# Fitting a minibinder to a plant TIR domain

A surface that mixes greasy side chains, charges and exposed backbone poses an awkward chemical problem. A binder has to cover the hydrophobic parts while supplying partners for the polar groups it pulls away from water. The site studied here, on a Toll-Interleukin-Resistance (TIR) domain family protein from Artemisia annua, had all of these features, and the design facing it was a helical minibinder of 64 residues.

Target sequence: MASSSSHSDIPVSSSLSRNLDVFVSFKSSDTRDNIVDHLFTAFSPQEISTYKYDPTVPVDKSIVHTLIKAIKDSQISLLIFSENYADSYLCLEELACIMKCKDERGLIVMPVFYHVDPKDVQKLTGKYGEALEKHELENKDKVESWKKALVDASSIAGWEVNHIANGNESRYIKEIVETILNRLNRL

Starting binder: MKKLIKKIKEIIEIIIKIIIAEKESKNKELPKSDRDNIYERQLIIYFAELKYTIKQYLEALKKQ

Structure prediction before any mutation:
């Protein structure tokens, strides 16, 4: 008689199910033209699930652990690299987790360079270099992992959104949503 | 009728979430810019959800 042993090293709380289609990591103050609002608006009719924030959860460092769990439960992480993204402790912690999940579990990562030259992310220059210098003073023990995550993410094929001359962010929204649906096998 | 009442309840629940998020945005455990980022993320998502739920409510009204 065959019997299965399925749980010798797995805590009960780590019984994983894939709950989320997309996690979006972004610095909201930088998305002035509402690219992220348009993405979330487009997700609902396509039944693309995202992390649902509970407003009763305290906004302290423990919310970082909650967001890390959401990233681990997601199939796709959409990274919105904007001018001040790297200023954010929260965004950099999300990025480090996202890139670790990509390496360890094959999490799909979709970078969007929103009014940011990908070379500034790759070379850690401009606003990204300035942000990391500040973090050397305040978050020294994390800076090397954040640098690695930024450089690695900058090599992933993504979108370079430059909206001023074209004025047509809706085309980028459409392309991003179609790519998400394709990666989820829903086309 | 029950479908319309359910959508109205969903709309009210989303509005309550927005009110709570504003109240909790004053918590001081993270840097202010990160607290503001989380609050703004909440608003963006809640307003997108609200717009879609209102659209569904209006579509349900047309079927009445």
């Amino acid at each position: 008689m065959a019997s299965s042993s399925s749980h010798s090293d797995i805590p009960v709380s780590s019984s994983l199910s894939r709950n989320l289609d997309v996690f979006v990591s972004f610095k909201s103050s930088d998305t002035r033209d509402n690219i992220v609002d348009h993405l979330f608006t487009a997700f609902s009719p396509q039944e693309i699930s995202t992390y649902k924030y509970d407003p009763t959860v305290p906004v302290d460092k423990s919310i970082v652990h909650t967001l890390i769990k959401a990233i681990k439960d997601s199939q796709i992480s959409l990274l919105i690299f904007s001018e001040n993204y790297a200023d954010s402790y929260l965004c950099l912690e999300e990025l480090a987790c996202i890139m670790k999940c990509k390496d360890e579990r094959g999490l799909i990562v979709m970078p969007v360079f929103y009014h940011v030259d990908p070379k500034d992310v790759q070379k850690l220059t401009g606003k990204y270099g300035e942000a990391l210098e500040k973090h050397e003073l305040e978050n020294k023990d994390k800076v090397e992992s954040w640098k690695k995550a930024l450089v690695d993410a900058s090599s992933i094929a993504g979108w370079e959104v430059n909206h001023i001359a074209n004025g047509n962010e809706s085309r980028y929204i459409k392309e991003i949503v179609e790519t998400i649906l394709n990666r989820l096998n829903r086309l | 009728m029950k479908k319309l009442i359910k959508k109205i309840k969903e709309i009210i629940e989303i509005i309550i979430k927005i009110i709570i998020a504003e109240k909790e945005s004053k918590n001081k455990e993270l840097p202010k810019s990160d607290r503001d980022n989380i609050y703004e993320r909440q608003l963006i998502i809640y307003f997108a959800e609200l717009k879609y739920t209102i659209k569904q409510y209006l579509e349900a009204l047309k079927k009445q």

Every structure and binding effect described here was computed, and none was measured.

In the starting model, the binder's second helix ran from the target's S88 and L90, past its F26 and Y53, to its F40 and P45. The binder loop preceding that helix lay against target V59, D60 and K61. Each round made one or two replacements in the best design so far, called the template, and was judged against it.

Round 1. E29R moved predicted affinity up. The original glutamate, in the binder's loop, had rested against target D60, whereas the arginine only grazed target S62 and H65. Since the new side chain made so little contact, the benefit may have come from removing an acid that sat beside another acid. Binder Q42 also gained packing against target Y51 and K52, while binder I20 left target P55 and T56. This variant became the template.

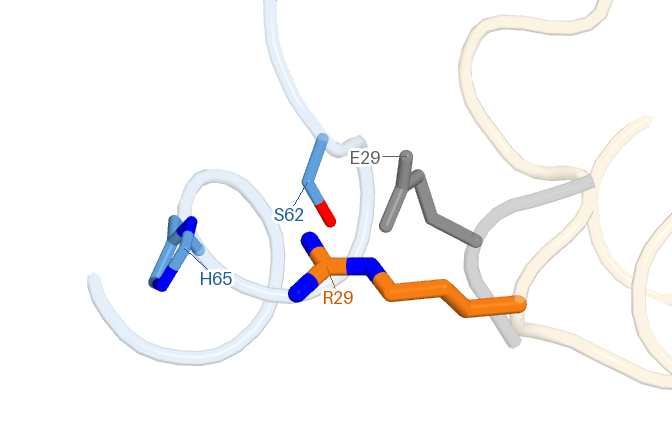
E29R near target S62 and H65, with the old binder laid onto the new pose, the old side chain in gray, the new one in orange and target residues in blue. Throughout, dashed lines are the polar contacts of just the one model drawn; some don't hold up in repeat predictions, and the text doesn't count them.

Round 2. For R29D + N37D, the predicted outcome was a large loss of affinity. Binder N37, on the second helix, had hydrogen-bonded to the backbone of target F26 and S28 and to the S28 side chain. Aspartate kept the S28 bonds but lost the one to F26, plausibly because a carboxylate cannot donate a hydrogen bond as an amide can. Binder D29 lay against target K61, returning an acid to the neighborhood of target D60. The pose also shifted, and neither replacement could be blamed alone.

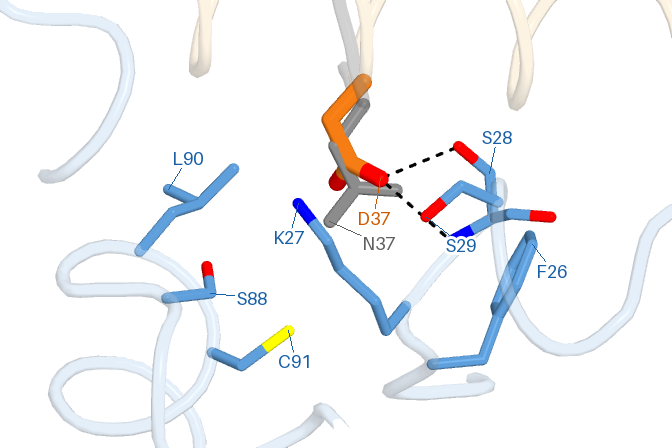
N37D among target F26, K27, S28, S88 and L90.

Round 3. With I45V + A48L in place, binding was predicted to be weaker than for the template. Both positions, on the binder's second helix, had touched target F40. The shorter valine lost that ring and kept only target K52, while the longer leucine held F40 and also reached target D37. Extra bulk at one position apparently did not make up for trimming the other, though the two effects were not separated.

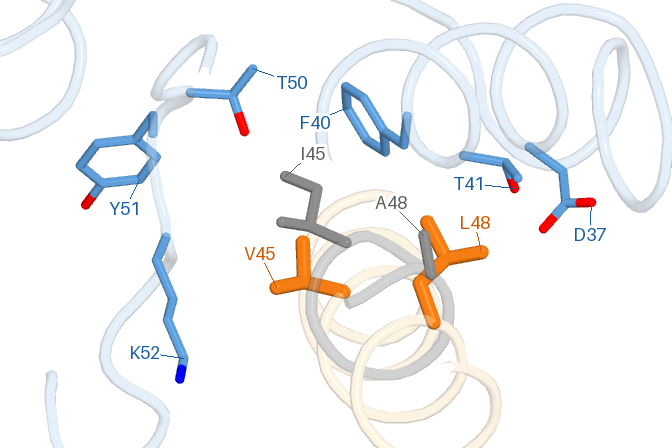
I45V + A48L with target D37, F40, T41 and K52.

Round 4. E24K + E49Q left predicted affinity about level. Position 24, on the binder's first helix, had no lasting contact with the target as either residue. On the second helix, E49 had formed a salt bridge with target K52, and the neutral glutamate merely brushed target S44 and K52. Binder R35, I38 and Y39 gained packing on target V59, but the contacts did not establish why the lost bridge carried no net cost. The template stayed as it was.

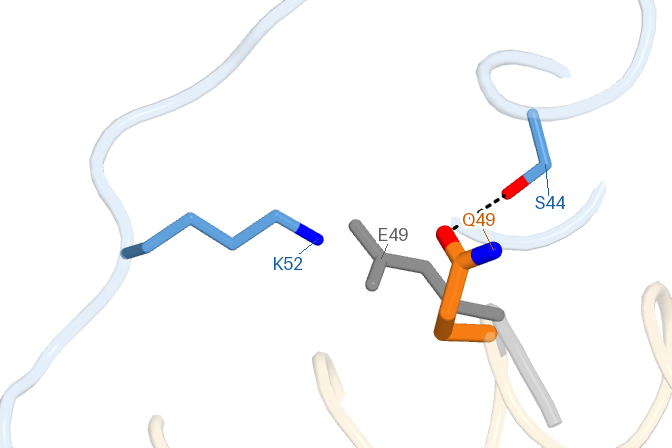
E49Q beside target S44 and K52.

Round 5. For I45F, the computed result was a steep loss of affinity. The isoleucine had packed against target F40 and K52, and phenylalanine kept both while adding target Y53. Farther away, however, binder D34 lost its hydrogen bond to the backbone of target Y89, and binder L30 lost contact with that same residue. A rigid ring in the middle of the interface may have changed how the helix was seated, so touching more of the target did not mean fitting it better.

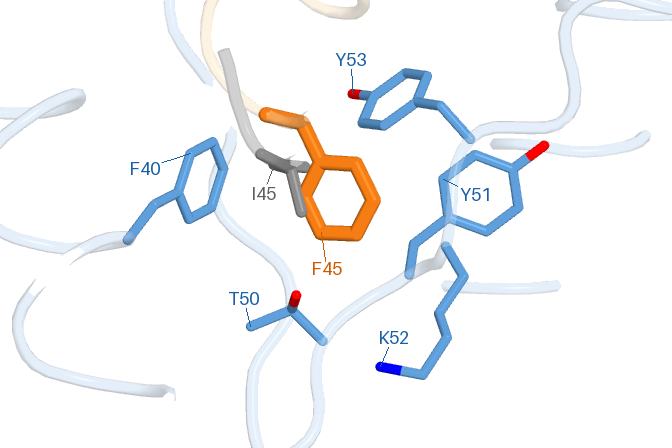
I45F with target F40, Y51, K52 and Y53.

Round 6. With K51R in place, modelled binding was about the same as for the template. The lysine, toward the far end of the binder's second helix, had only skimmed target T41, and arginine formed a hydrogen bond to it. Such a bond at the rim of an interface competes with water, which may explain why it added so little. The replacement was not kept.

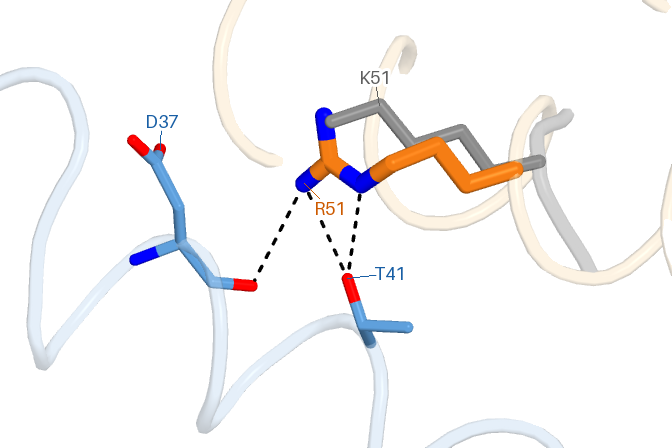
K51R near target D37 and T41.

Round 7. E49Q alone sent predicted affinity sharply down. As in round 4, the salt bridge to target K52 gave way to glancing contact with target S44 and K52. This suggested that the charge mattered, but its value depended on context, because the same replacement had been tolerated alongside E24K. Binder L30 lost its packing on target Y89 here and not in round 4, although how a lysine with no steady target contact could compensate remained unclear.

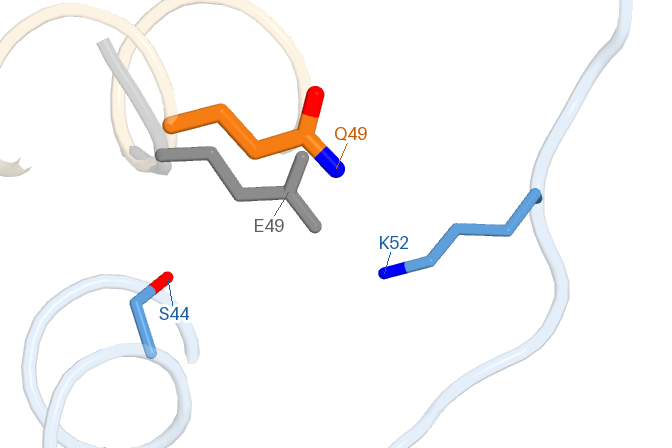
E49Q with target S44 and K52.

Round 8. For D34E + Q42N, the prediction was a large loss of affinity. Binder D34, near the start of the second helix, had hydrogen-bonded to target S88 and to the backbone of target Y89 and L90. Glutamate, one methylene longer, kept the first two bonds and lost the third. At binder position 42, the shorter asparagine still bonded to the backbone of target Y53 but no longer reached target Y51. The pose shifted, and binder N37 lost its bond to target F26. Both replacements preserved their functional groups, so length probably mattered at one or both positions.

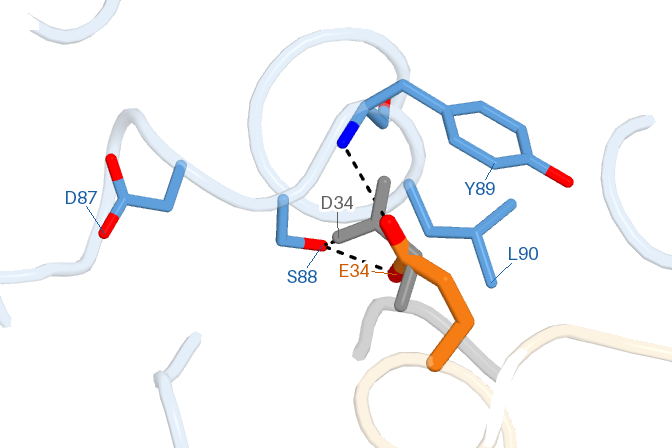
D34E beside target D87, S88, Y89 and L90.

Round 9. With E24G in place, binding was predicted to be far weaker than for the template. Neither residue had a steady contact with the target, so the cause was presumably indirect. Glycine favors a helix much less than glutamate or lysine does, and it may have loosened the binder's first helix just ahead of the loop. Consistent with that, binder L30 lost its packing on target Y89, and binder D34 lost its bond to that residue's backbone.

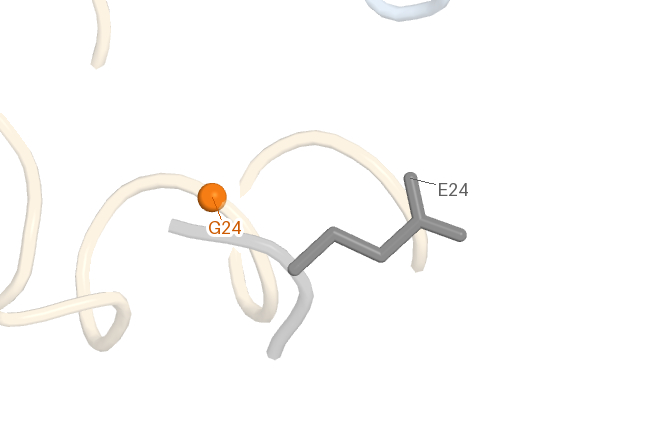
E24G with the old binder laid onto the new pose and no target residue close enough to draw.

Round 10. R41M drove predicted affinity a long way down. From the middle of the binder's second helix, arginine had packed against target F26, hydrogen-bonded to its backbone and formed a salt bridge with target E94. Methionine lay against target F26 and Y53 but could supply neither polar interaction. Hydrophobic contact was apparently a poor substitute where the target offered both a backbone group and an acid.

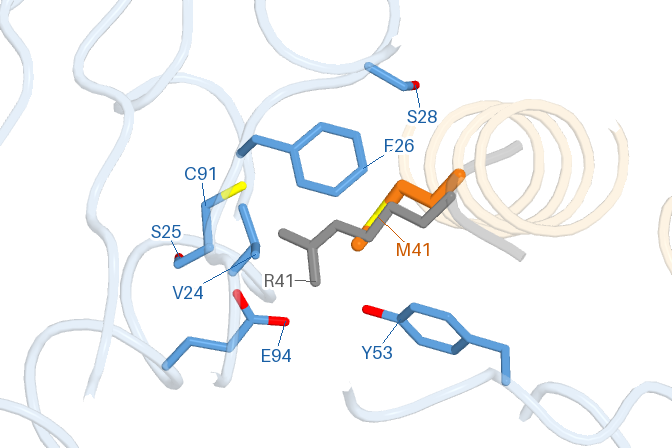
R41M among target F26, S28, Y53, C91 and E94.

Round 11. For E40D, the predicted outcome was essentially no change in affinity. The glutamate, on the binder's second helix, had hydrogen-bonded to target S28, and aspartate kept that bond while packing against the same serine. This position seemed able to reach its partner with either length of acid. The template from round 1 was retained.

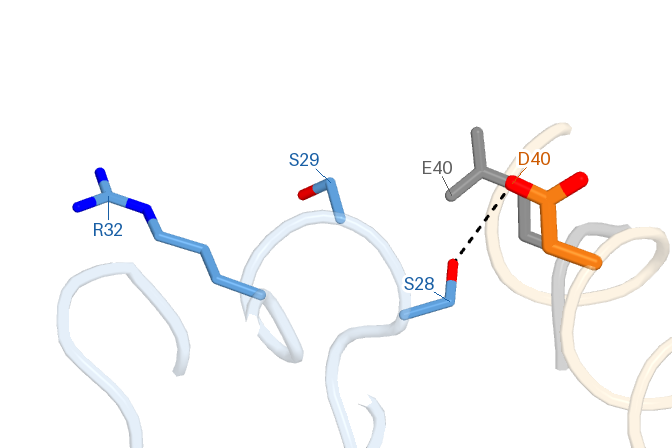
E40D near target S28, S29 and R32.

Round 12. With R29T + Y46Q in place, binding was predicted to be stronger than for the template. Where arginine had only brushed the target, threonine nestled against target K61 and hydrogen-bonded to its backbone. Neighboring binder L30 gained packing on target D60 and K61. On the second helix, Y46 had contacted target K52 and bonded to the backbone of target Y53, whereas glutamine hardly reached K52. A better seated loop was the more obvious explanation, but neither replacement was tested alone. Both went into the new template.

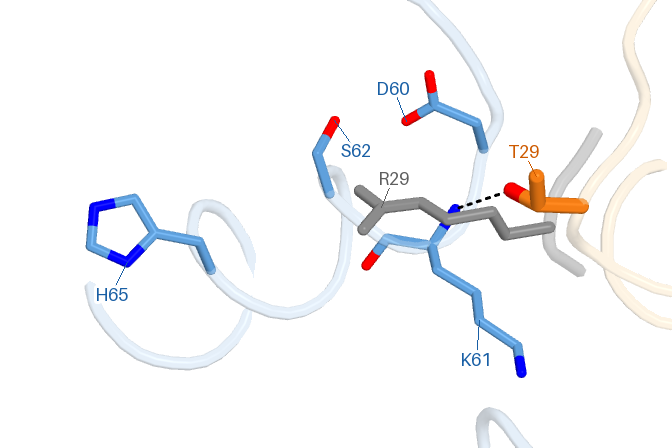
R29T with target D60, K61, S62 and H65.

Round 13. N37D + I45F pushed predicted affinity steeply down. The new aspartate formed a salt bridge with target K27 but again lost the bond to the backbone of target F26. The phenylalanine again added target Y53 to its contacts, and binder T29 lost its hold on target K61. Because I45F had been very costly by itself in round 5, this result could not show what N37D contributed, only that the new salt bridge did not rescue the pair.

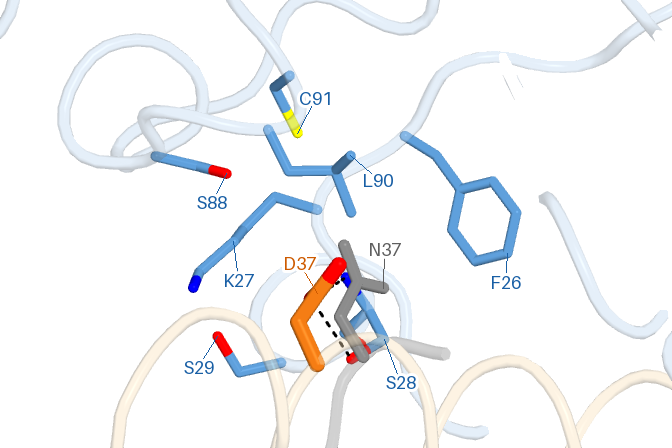
N37D with target F26, K27, S28, S88 and L90.

Round 14. For E24Y, the computed outcome was a loss of affinity. Like the glutamate, tyrosine made no lasting contact with the target. Contacts along the second helix nevertheless rearranged: binder R41 and I45 gained contact with target Y53, while binder Y39 left it and binder Q42 lost its bond to that backbone. Tyrosine's helix preference falls between those of glutamate and glycine, which would fit a milder loss than in round 9, though direct contacts offered no explanation.

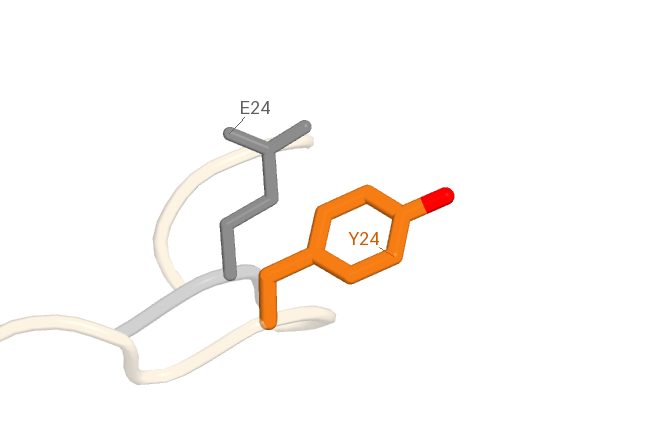
E24Y with the old binder laid onto the new pose and no target residue within drawing range.

Round 15. With A21S + D34P in place, modelled binding was much weaker than for the template. Binder A21, on the first helix, had lightly touched target P55, and serine made no steady contact. Proline gave up all of the aspartate's hydrogen bonds to target S88, Y89 and L90, leaving only a faint touch on L90. Binder T29 also came away from target K61. The lost aspartate bonds were the likelier cause, although a share for A21S could not be excluded.

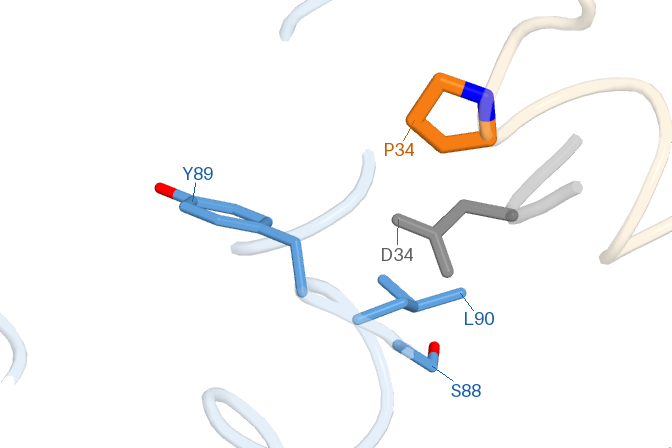
D34P beside target S88, Y89 and L90.

Round 16. K28F left predicted affinity flat. This position in the binder's loop did not engage the target steadily as either lysine or phenylalanine, and no contacts changed elsewhere. The new ring presumably had no target surface to bury itself against, and it was not carried forward.

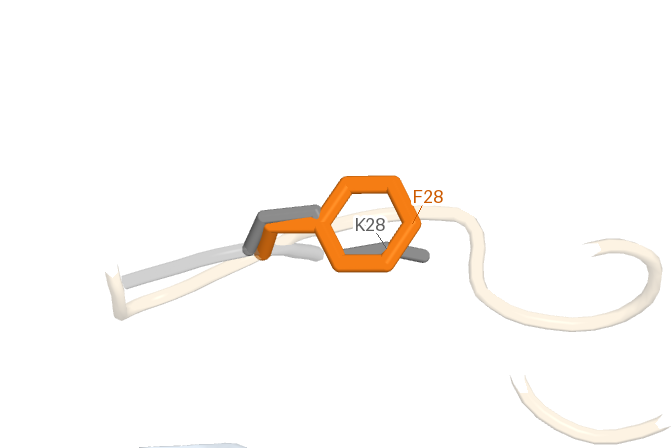
K28F, with no target residue near enough to draw.

Round 17. For D34G + Q42Y, the predicted outcome was a large loss of affinity. In the template, binder D34 had bonded to target S88, Y89 and L90, and binder Q42 to the backbone of target Y53. The variant could not be placed reliably on the target, so its contacts were unknown. Glycine has no side chain to make the aspartate's bonds, and tyrosine is much bulkier than glutamine, so either or both might have been responsible.

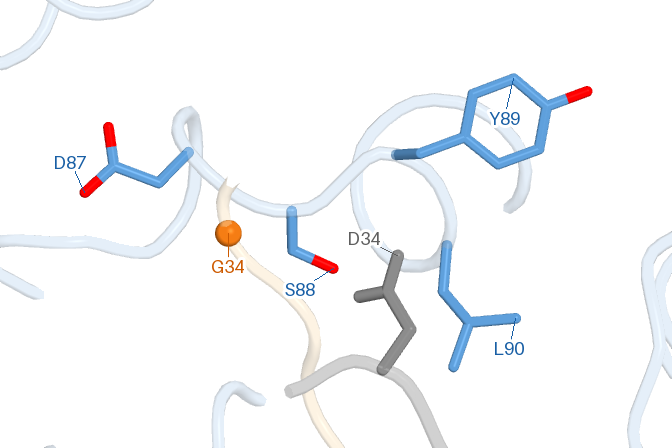
D34G near target D87, S88, Y89 and L90, with the variant laid onto the earlier design's pose.

The best design overall was the template from round 12, which differed from the start by E29T + Y46Q. It was predicted to bind far better than the starting design, and its interface was modelled with confidence.

Final binder: MKKLIKKIKEIIEIIIKIIIAEKESKNKTLPKSDRDNIYERQLIIQFAELKYTIKQYLEALKKQ

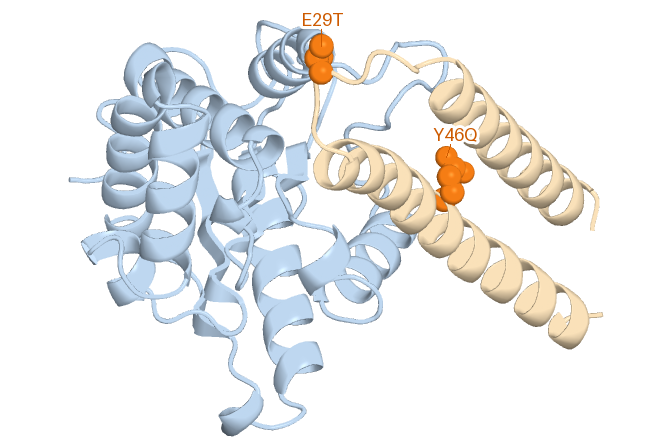
The whole final complex, with the target in pale blue, the binder in pale orange and the side chains that differ from the start as orange spheres.

Against this target, the predictions favored a helix carrying precisely placed polar side chains. Binder D34 met target S88 and the backbone of Y89 and L90, binder N37 met the backbone of target F26 and S28, and binder R41 linked target F26 and E94. Binder Q42 bonded to the backbone of target Y53. Every variant that altered one of these fared far worse, though only R41 was tested alone. An acid at binder position 49, opposite target K52, was also favored, with the caveat that its removal was tolerated alongside E24K.

The favored hydrophobic contacts came from modest aliphatic side chains. Binder I44, I45 and A48 gathered around target F40, and binder I38, which was never varied, lay among target Y53, V59, I63 and L90. In the loop, the best design had threonine at position 29 against the backbone of target K61, accompanied by glutamine at binder position 46. Binder positions 28, 40 and 51 accepted the replacements tried without predicted gain.

The predictions argued against an aromatic ring at binder position 45, a purely hydrophobic residue at 41 and, less certainly, an acid at 29 or changes of length at 34 and 42. They also favored a good helix former at binder position 24, even though that residue made no steady contact with the target.